The starting design was an antibody Fv set against an ABM domain-containing protein from Streptomyces. Every structure and binding effect described here was predicted by computation, not measured.

Target: MSVHSFRAKIKPAKIAEMEEAGDKMFAAIAAARPEGVRYAWTKLEDGETYVFLVEFENDDNTPLLAVPAFKEVMATLKSEWIAEPLVVERLTPIGSYKLF

Starting design: VH: EVQLVQSGAEVKKPGASVKVSCKASGYTFTDYDMHWVRQAPGQGLEWIGYIDPFYRFKTYRRKFQGRVTMTADTSTSTVYMELSSLRSEDTAVYYCARADEGPDEKIGLDYWGQGTLVTVSS VL: DVQVTQSPSSLSASVGDRVTITCRSSQSVVDSNGRNLLSWYLHKPGKAPQLLIYEASNRFSGVPDRFSGSGSGTDFTLTISSLQPEDFATYYCQQYLLDPWTFGQGTKVEIK

Folding the sequences together gives this model.
Amino acid sequence: MSVHSFRAKIKPAKIAEMEEAGDKMFAAIAAARPEGVRYAWTKLEDGETYVFLVEFENDDNTPLLAVPAFKEVMATLKSEWIAEPLVVERLTPIGSYKLF
Amino acid sequence: EVQLVQSGAEVKKPGASVKVSCKASGYTFTDYDMHWVRQAPGQGLEWIGYIDPFYRFKTYRRKFQGRVTMTADTSTSTVYMELSSLRSEDTAVYYCARADEGPDEKIGLDYWGQGTLVTVSS
Amino acid sequence: DVQVTQSPSSLSASVGDRVTITCRSSQSVVDSNGRNLLSWYLHKPGKAPQLLIYEASNRFSGVPDRFSGSGSGTDFTLTISSLQPEDFATYYCQQYLLDPWTFGQGTKVEIK
């Protein structure tokens, strides 16, 4: 099992575009019903910083990478939406309730 | 100039592990996925999987799941592929290759490392 | 998985010959933008594979004009219009639309 967090500062002009694409992406993920993954997007109160959380049961990210909309959103986030370098951290689960 | 330089040849016994490195230069390391491909003696090319060094996401071909681990070190622009529980049929030349998949053109595996021979013998 | 099958498995040819290699995928390799995600590689013993053709028909930088690719959907062709001494090698097609990326079994082009 692996858990990662991604903290992304988003260009203000791109927020509406990114959230619309995220809605479509999560709809596509839900339709595909990938196994062995939990994934969430959250936004801080500043309205411009996002924390994405992902858990994979295996150290293989195919459950999300096999969804074309996910790959497209990840490519666009990297190339157009982030305002600052993405902060990526591997997390060790200590405990969870309904989240992981 | 784009270069991918791999670690040297390895000789291993069955059941051991091998970790092959691939050092990238001449481009922005995190902009491109790194794939691994192998060729066993007398066989064709076989895709193993890839790692995205920006997000650290990875996908492995099913036959390698549970035996392969790919990692990336952005501070040294190096990708690693570790293959465990080695068998004689894992004897092959292992290549790293950069994937160029831009929004306008999807080029595929445009630049390759020189290859690393891994020999598994008892 | 998308299976990719090449024909022939091997062939013998002379310098100056026109060589045609075919590649068939078990399903369409066309993406949502209409691109055919099928590539061709040249591979010689002791050397890394070299990309020749991408998106079915585009020559990669530095690839001679004698190499051309055609086809769409599931059926693709690599043509070498006039074989040169350096072209004796094994050729692979590859689909890169769907994971896992898959190669054909290879076509060995030998000197007659």

Numbering runs sequentially along each chain, and antibody residues are marked heavy or light. Most of the contact came from CDR-H2, where heavy F54, Y55 and F57 covered a largely hydrophobic surface including target F6, L65, F70, M74 and L86. Heavy K58, T59, Y60 and Q65 made polar contacts along the target's D59 to T62 loop. Elsewhere, the backbone of heavy T30 hydrogen-bonded to target K78, and light D99 formed a salt bridge with target K71.

## Step 1: heavy D31G/D104K

Heavy D31, in CDR-H1, only grazed target K78, and heavy D104, in CDR-H3, had no steady partner. After D31G/D104K, the antibody was predicted to bind more tightly, and this became the current lead.

The glycine still grazed target K78, and the lysine brushed target E80. Heavy D33 and D52 gained salt bridges to target K78, while heavy T30 and Y60 lost their backbone hydrogen bonds. Shedding negative charge may have suited the site's acidic residues, but neither change was tested alone.

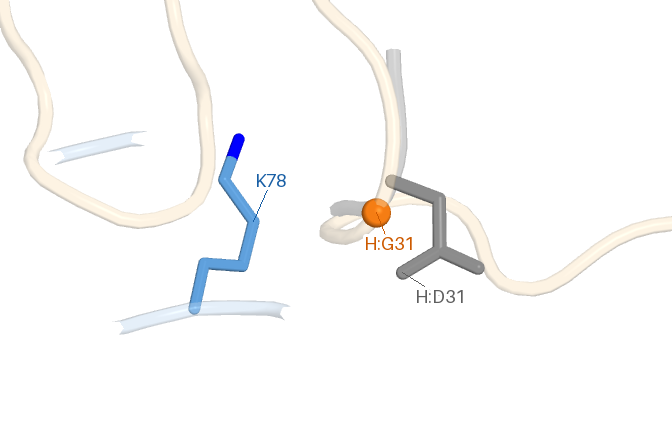
Heavy D31G beside target K78, with the old side chain gray, the new one orange and target residues blue. In every panel, a dashed line is a polar contact in that particular model; the text goes by what most predictions agree on, which may be fewer bonds.

## Step 2: heavy F54Y

This change added a hydroxyl to a CDR-H2 ring lying against target K78, I82 and L86. Predicted affinity following F54Y turned out far lower.

The tyrosine kept target K78 and L86, even hydrogen-bonding to the latter's backbone, but lost I82. The new bond probably did not repay the cost of bringing a polar group into a greasy patch.

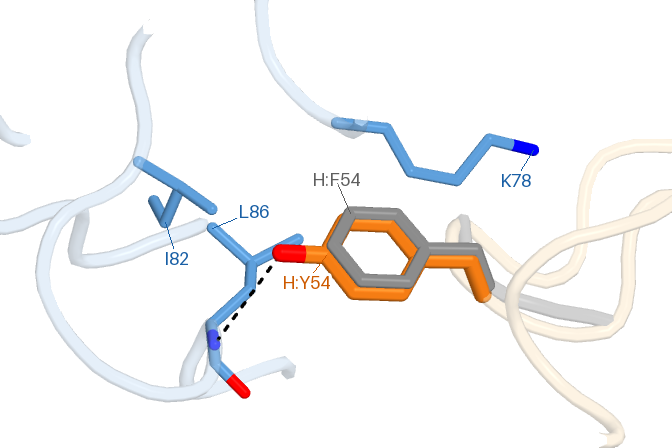
Heavy F54Y with target K78, I82 and L86.

## Step 3: heavy Y55R/K58F

Heavy Y55 sat among target F6, M74, L77 and L86 and hydrogen-bonded to the M74 backbone. Heavy K58 leaned on target D60 and held target T62 through its main chain. Put simply, Y55R/K58F made the modelled antibody stick far less tightly.

No reliable binding arrangement emerged. A charge in the tyrosine's hydrophobic seat was a plausible cause, though losing the lysine beside an acidic loop may also have hurt.

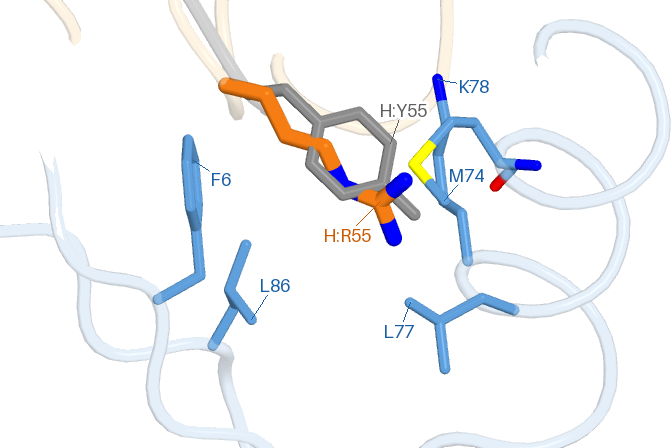
Heavy Y55R laid onto the earlier design's pose, with target F6, M74, L77, K78 and L86.

## Step 4: heavy F54D/R56L

Heavy F54 covered target K78, I82 and L86, and nearby heavy R56 rested on target V88. Set against the current lead, the F54D/R56L variant was judged far worse in predicted binding.

The antibody could not be placed with confidence. Aspartate seemed a poor substitute for a ring on aliphatic side chains, but its effect could not be separated from the leucine's.

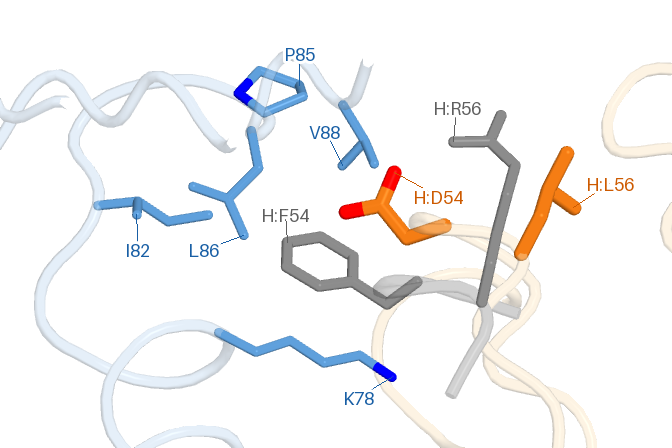
Heavy F54D/R56L with target K78, I82, P85, L86 and V88.

## Step 5: heavy F54I/light D99F

Here the same ring on target K78, I82 and L86 became isoleucine, while light D99, the CDR-L3 partner of target K71, became phenylalanine. After both changes, the antibody was expected to bind much more loosely.

Its position was too uncertain to read contacts from. A branched side chain may have fitted less well than a flat ring, or the new light-chain ring may have been too bulky.

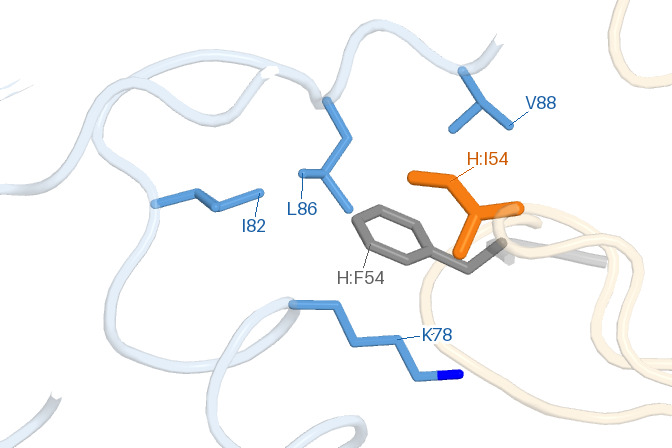
Heavy F54I with target K78, I82, L86 and V88.

## Step 6: heavy T30R/light D31N

Heavy T30, in CDR-H1, now just skimmed target K78, and light D31, in CDR-L1, made no lasting contact. Computed affinity following this pair came out higher, and both changes were carried forward.

The arginine lightly touched target K78, L86 and V88, and the asparagine just reached target E72. Framework residues heavy Y60 and T69 gained hydrogen bonds to target D60, while the heavy D33 and D52 salt bridges disappeared. Less repulsion near target E72 may have helped, though the gain belonged to the pair.

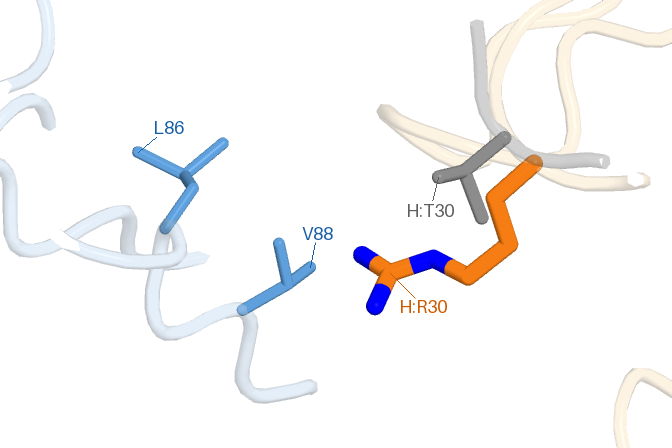
Heavy T30R with target L86 and V88.

## Step 7: heavy G31D/F57L

Heavy G31, at the fringe of target K78, reverted to aspartate. Heavy F57, nestled among target F6, F56, T62, L65, F70 and M74, became leucine. In short, G31D/F57L left the antibody predicted to stick about as before, and the current lead stayed.

Leucine lost target F6 and M74 but kept the rest. The heavy D31 backbone bonded to target K78, heavy T59 bonded to target N61, and heavy P103 reached target E80, while heavy T69 lost its bond to target D60. A smaller hydrophobe seemed tolerable, although gains elsewhere may have masked a cost.

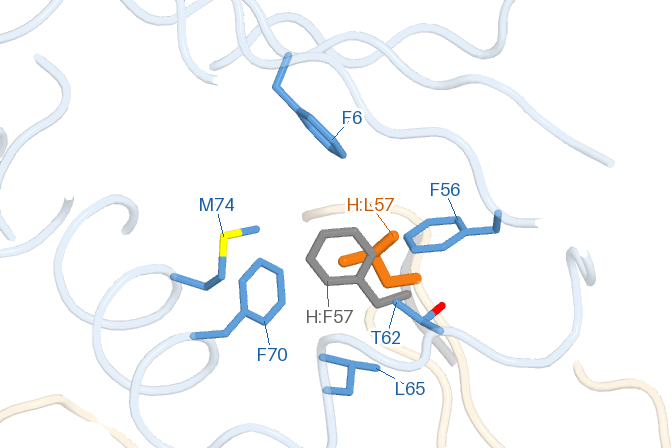
Heavy F57L with target F6, F56, T62, L65, F70 and M74.

## Step 8: heavy K58H

In the current lead, heavy K58 formed a salt bridge with target D60 as well as main-chain hydrogen bonds to target T62. The K58H variant was compared with that lead, and its predicted binding was far worse.

Histidine made only glancing contact with target D59, D60 and N61. Heavy Y50 came off target L65, and heavy F57 off target T62 and M74. Restored salt bridges to target K78 did not compensate, suggesting that the lysine helped seat CDR-H2 as a whole.

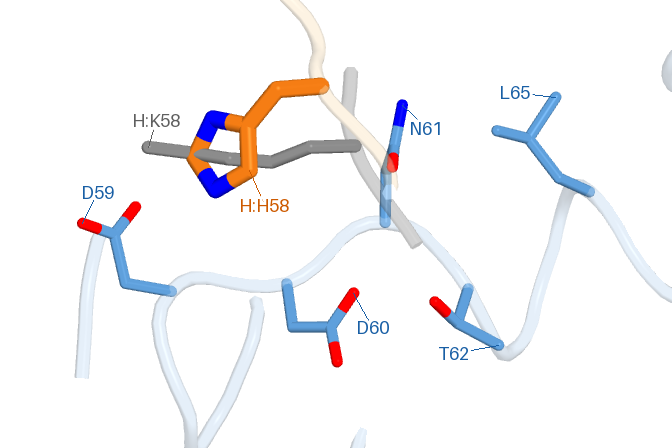
Heavy K58H with target D59, D60, N61, T62 and L65.

## Step 9: heavy K58W/P103Y

Large aromatics replaced heavy K58, on target D60 and T62, and heavy P103, which rested on target S79 from CDR-H3. After K58W/P103Y, the antibody was predicted to bind far more loosely.

There was no dependable model of the complex. Losing the salt bridge would fit the histidine result, though replacing proline could also have reshaped CDR-H3.

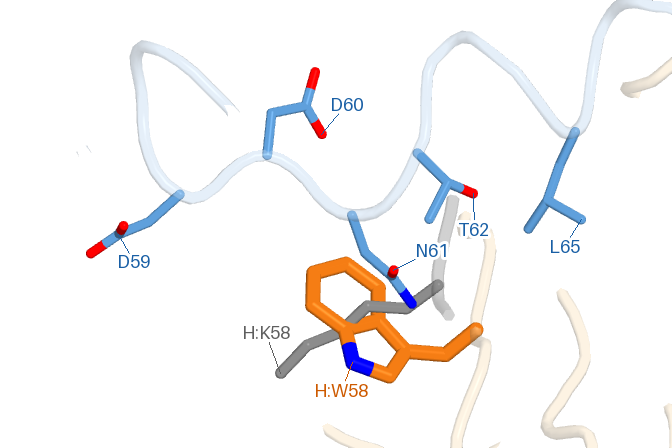
Heavy K58W with target D59, D60, N61, T62 and L65.

## Step 10: heavy Y50P/T59I

Heavy Y50 and T59, at either end of CDR-H2, both pressed against target L65. Modelled affinity following Y50P/T59I proved much lower.

The new contacts could not be established. Proline removed both an aromatic ring and a backbone hydrogen-bond donor, so it may have distorted the loop's base, but the isoleucine's share remained unknown.

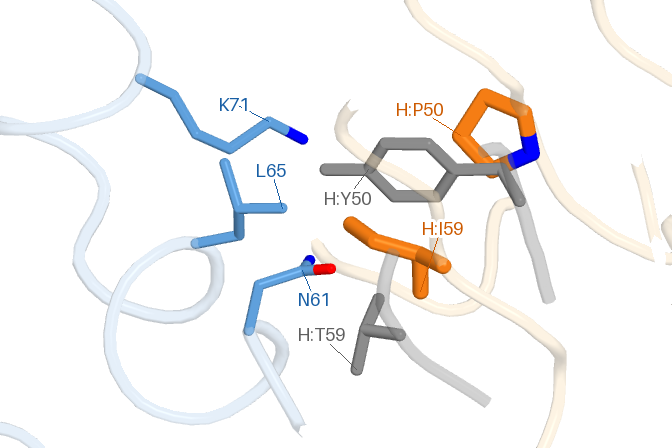
Heavy Y50P/T59I with target N61, L65 and K71.

## Step 11: light D99N

Light D99, still salt-bridged to target K71, became a neutral amide of similar size. Put simply, D99N made the antibody stick more tightly in the prediction, and it joined the current lead.

The asparagine traded the salt bridge for a hydrogen bond to the backbone of target L65, and heavy P103 gained contact with target E80. An amide can donate a hydrogen bond and is cheaper to bury than a carboxylate, which may explain the preference.

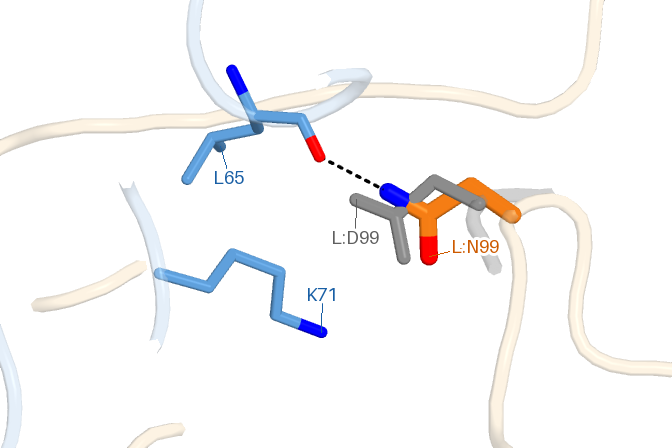
Light D99N with target L65 and K71.

## Step 12: heavy Y55I/light N99G

Heavy Y55, in its hydrophobic seat, now bonded to the backbones of both target M74 and K78, while light N99 held the backbone of target L65. Weighed against the current lead, the double variant was predicted to bind far worse.

No convincing pose was found. Neither isoleucine nor glycine can make side-chain hydrogen bonds, so both sites may have suffered.

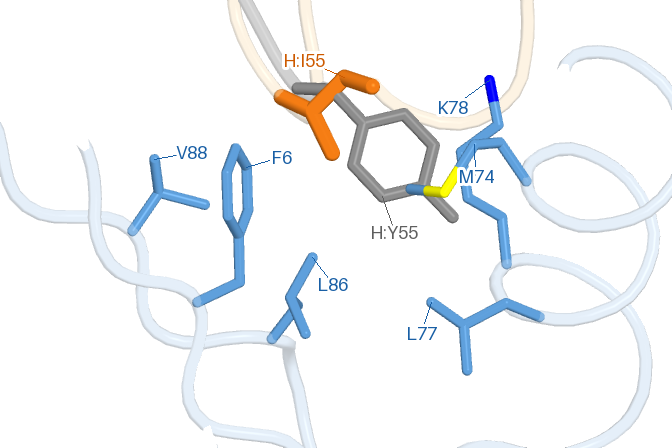
Heavy Y55I with target F6, M74, L77, K78, L86 and V88.

## Step 13: heavy Y55M/T59H

Heavy Y55 contacted target F6, M74, L77, K78 and L86, and heavy T59 lay on target L65. After Y55M/T59H, the antibody was expected to bind much more loosely.

Histidine kept target L65. Methionine kept target F6, M74 and L86 but lost L77, K78 and the tyrosine's hydrogen bonds. Bonds from heavy G31, Y60 and T69 also went, although salt bridges to target K78 returned. Hydrophobicity alone seemed insufficient at heavy 55, with the caveat that the histidine could have contributed.

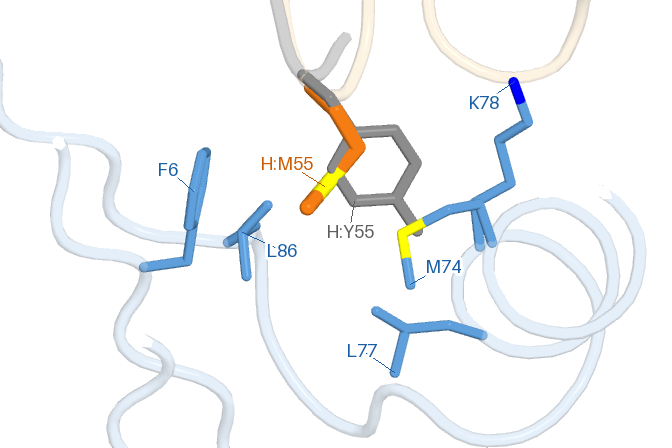
Heavy Y55M with target F6, M74, L77, K78 and L86.

## Step 14: light L97Y

Light L97, in CDR-L3, had no consistent contact with the target. Predicted affinity following L97Y turned out higher, and the change was kept.

The tyrosine settled on target P68. Aromatic rings stack well against proline, and the longer side chain probably reached a surface that leucine could not.

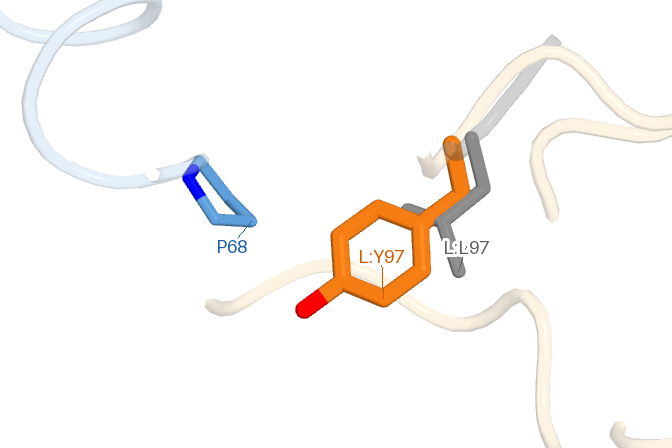
Light L97Y with target P68.

## Step 15: heavy F57R/T59S

Heavy F57 filled the patch formed by target F6, F56, T62, L65, F70 and M74, with heavy T59 sharing target L65. In plain terms, F57R/T59S made the modelled antibody stick far less tightly.

Arginine retained only target L65 and F70, and serine scarcely reached target D60 and L65. Heavy K58 lost its salt bridge and a main-chain bond, and heavy Y55 lost its bond to target K78, though heavy R30 and D33 gained polar contacts. A charge in this hydrophobic patch probably unsettled the loop, perhaps compounded by the smaller serine.

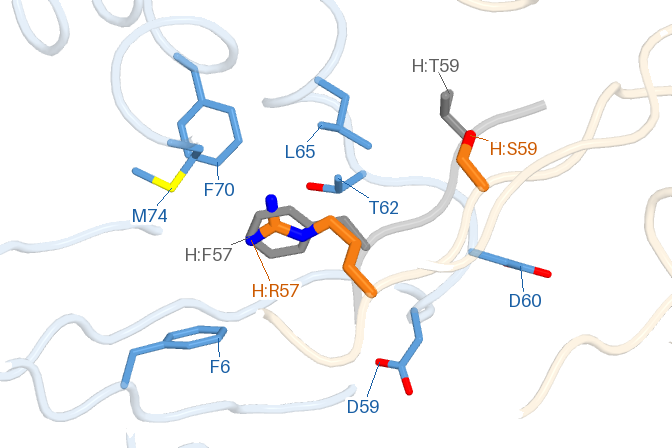
Heavy F57R/T59S with target F6, D59, D60, T62, L65, F70 and M74.

## Step 16: heavy E101D

Heavy E101, in CDR-H3, formed a salt bridge with target K71. The E101D variant was judged about equivalent to the current lead in predicted binding and was not adopted.

The shorter aspartate only brushed target K71 and A75. That salt bridge apparently contributed little, as often happens when water competes for the charges.

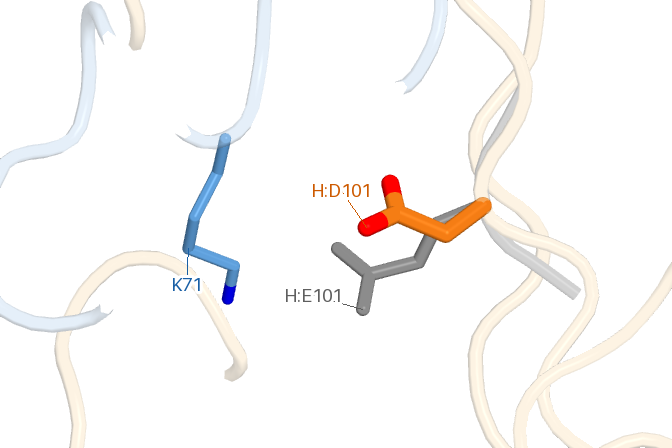
Heavy E101D with target K71.

## The best design and what the target favored

The best design was the one from step 14, carrying heavy T30R/D31G/D104K and light D31N/L97Y/D99N. It was predicted to bind far better than the start, with a confidently modelled interface.

Final design: VH: EVQLVQSGAEVKKPGASVKVSCKASGYTFRGYDMHWVRQAPGQGLEWIGYIDPFYRFKTYRRKFQGRVTMTADTSTSTVYMELSSLRSEDTAVYYCARADEGPKEKIGLDYWGQGTLVTVSS VL: DVQVTQSPSSLSASVGDRVTITCRSSQSVVNSNGRNLLSWYLHKPGKAPQLLIYEASNRFSGVPDRFSGSGSGTDFTLTISSLQPEDFATYYCQQYYLNPWTFGQGTKVEIK

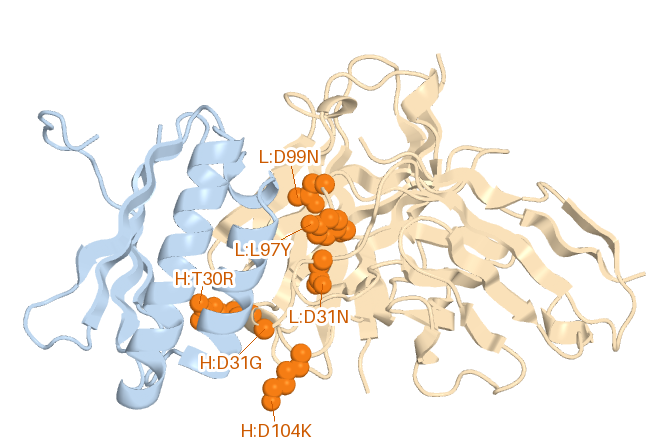
The whole final complex, with the target pale blue, the antibody pale orange and side chains that differ from the start as orange spheres.

The predictions favored keeping the CDR-H2 core intact. That meant phenylalanine at heavy 54 against target K78 and L86, and tyrosine at heavy 55 for both packing and hydrogen bonds to the target backbone. Heavy 57 called for a hydrophobe on the patch around target F70, with leucine tolerated in one pairing. Heavy 58 called for lysine against target D60, while heavy Y50 and T59 covered target L65.

The predicted gains came from around that core: a neutral amide at light 99 for the target L65 backbone, an aromatic at light 97 for target P68, and paired changes that made the rim less negative. Salt bridges to target K71 or K78 were a poor guide to improvement. The predictions argued against even an added hydroxyl at heavy 54 or histidine at heavy 58. On the less direct evidence of paired changes, they also disfavored replacing heavy Y55, putting proline at heavy 50, or placing charges at the core's aromatic positions.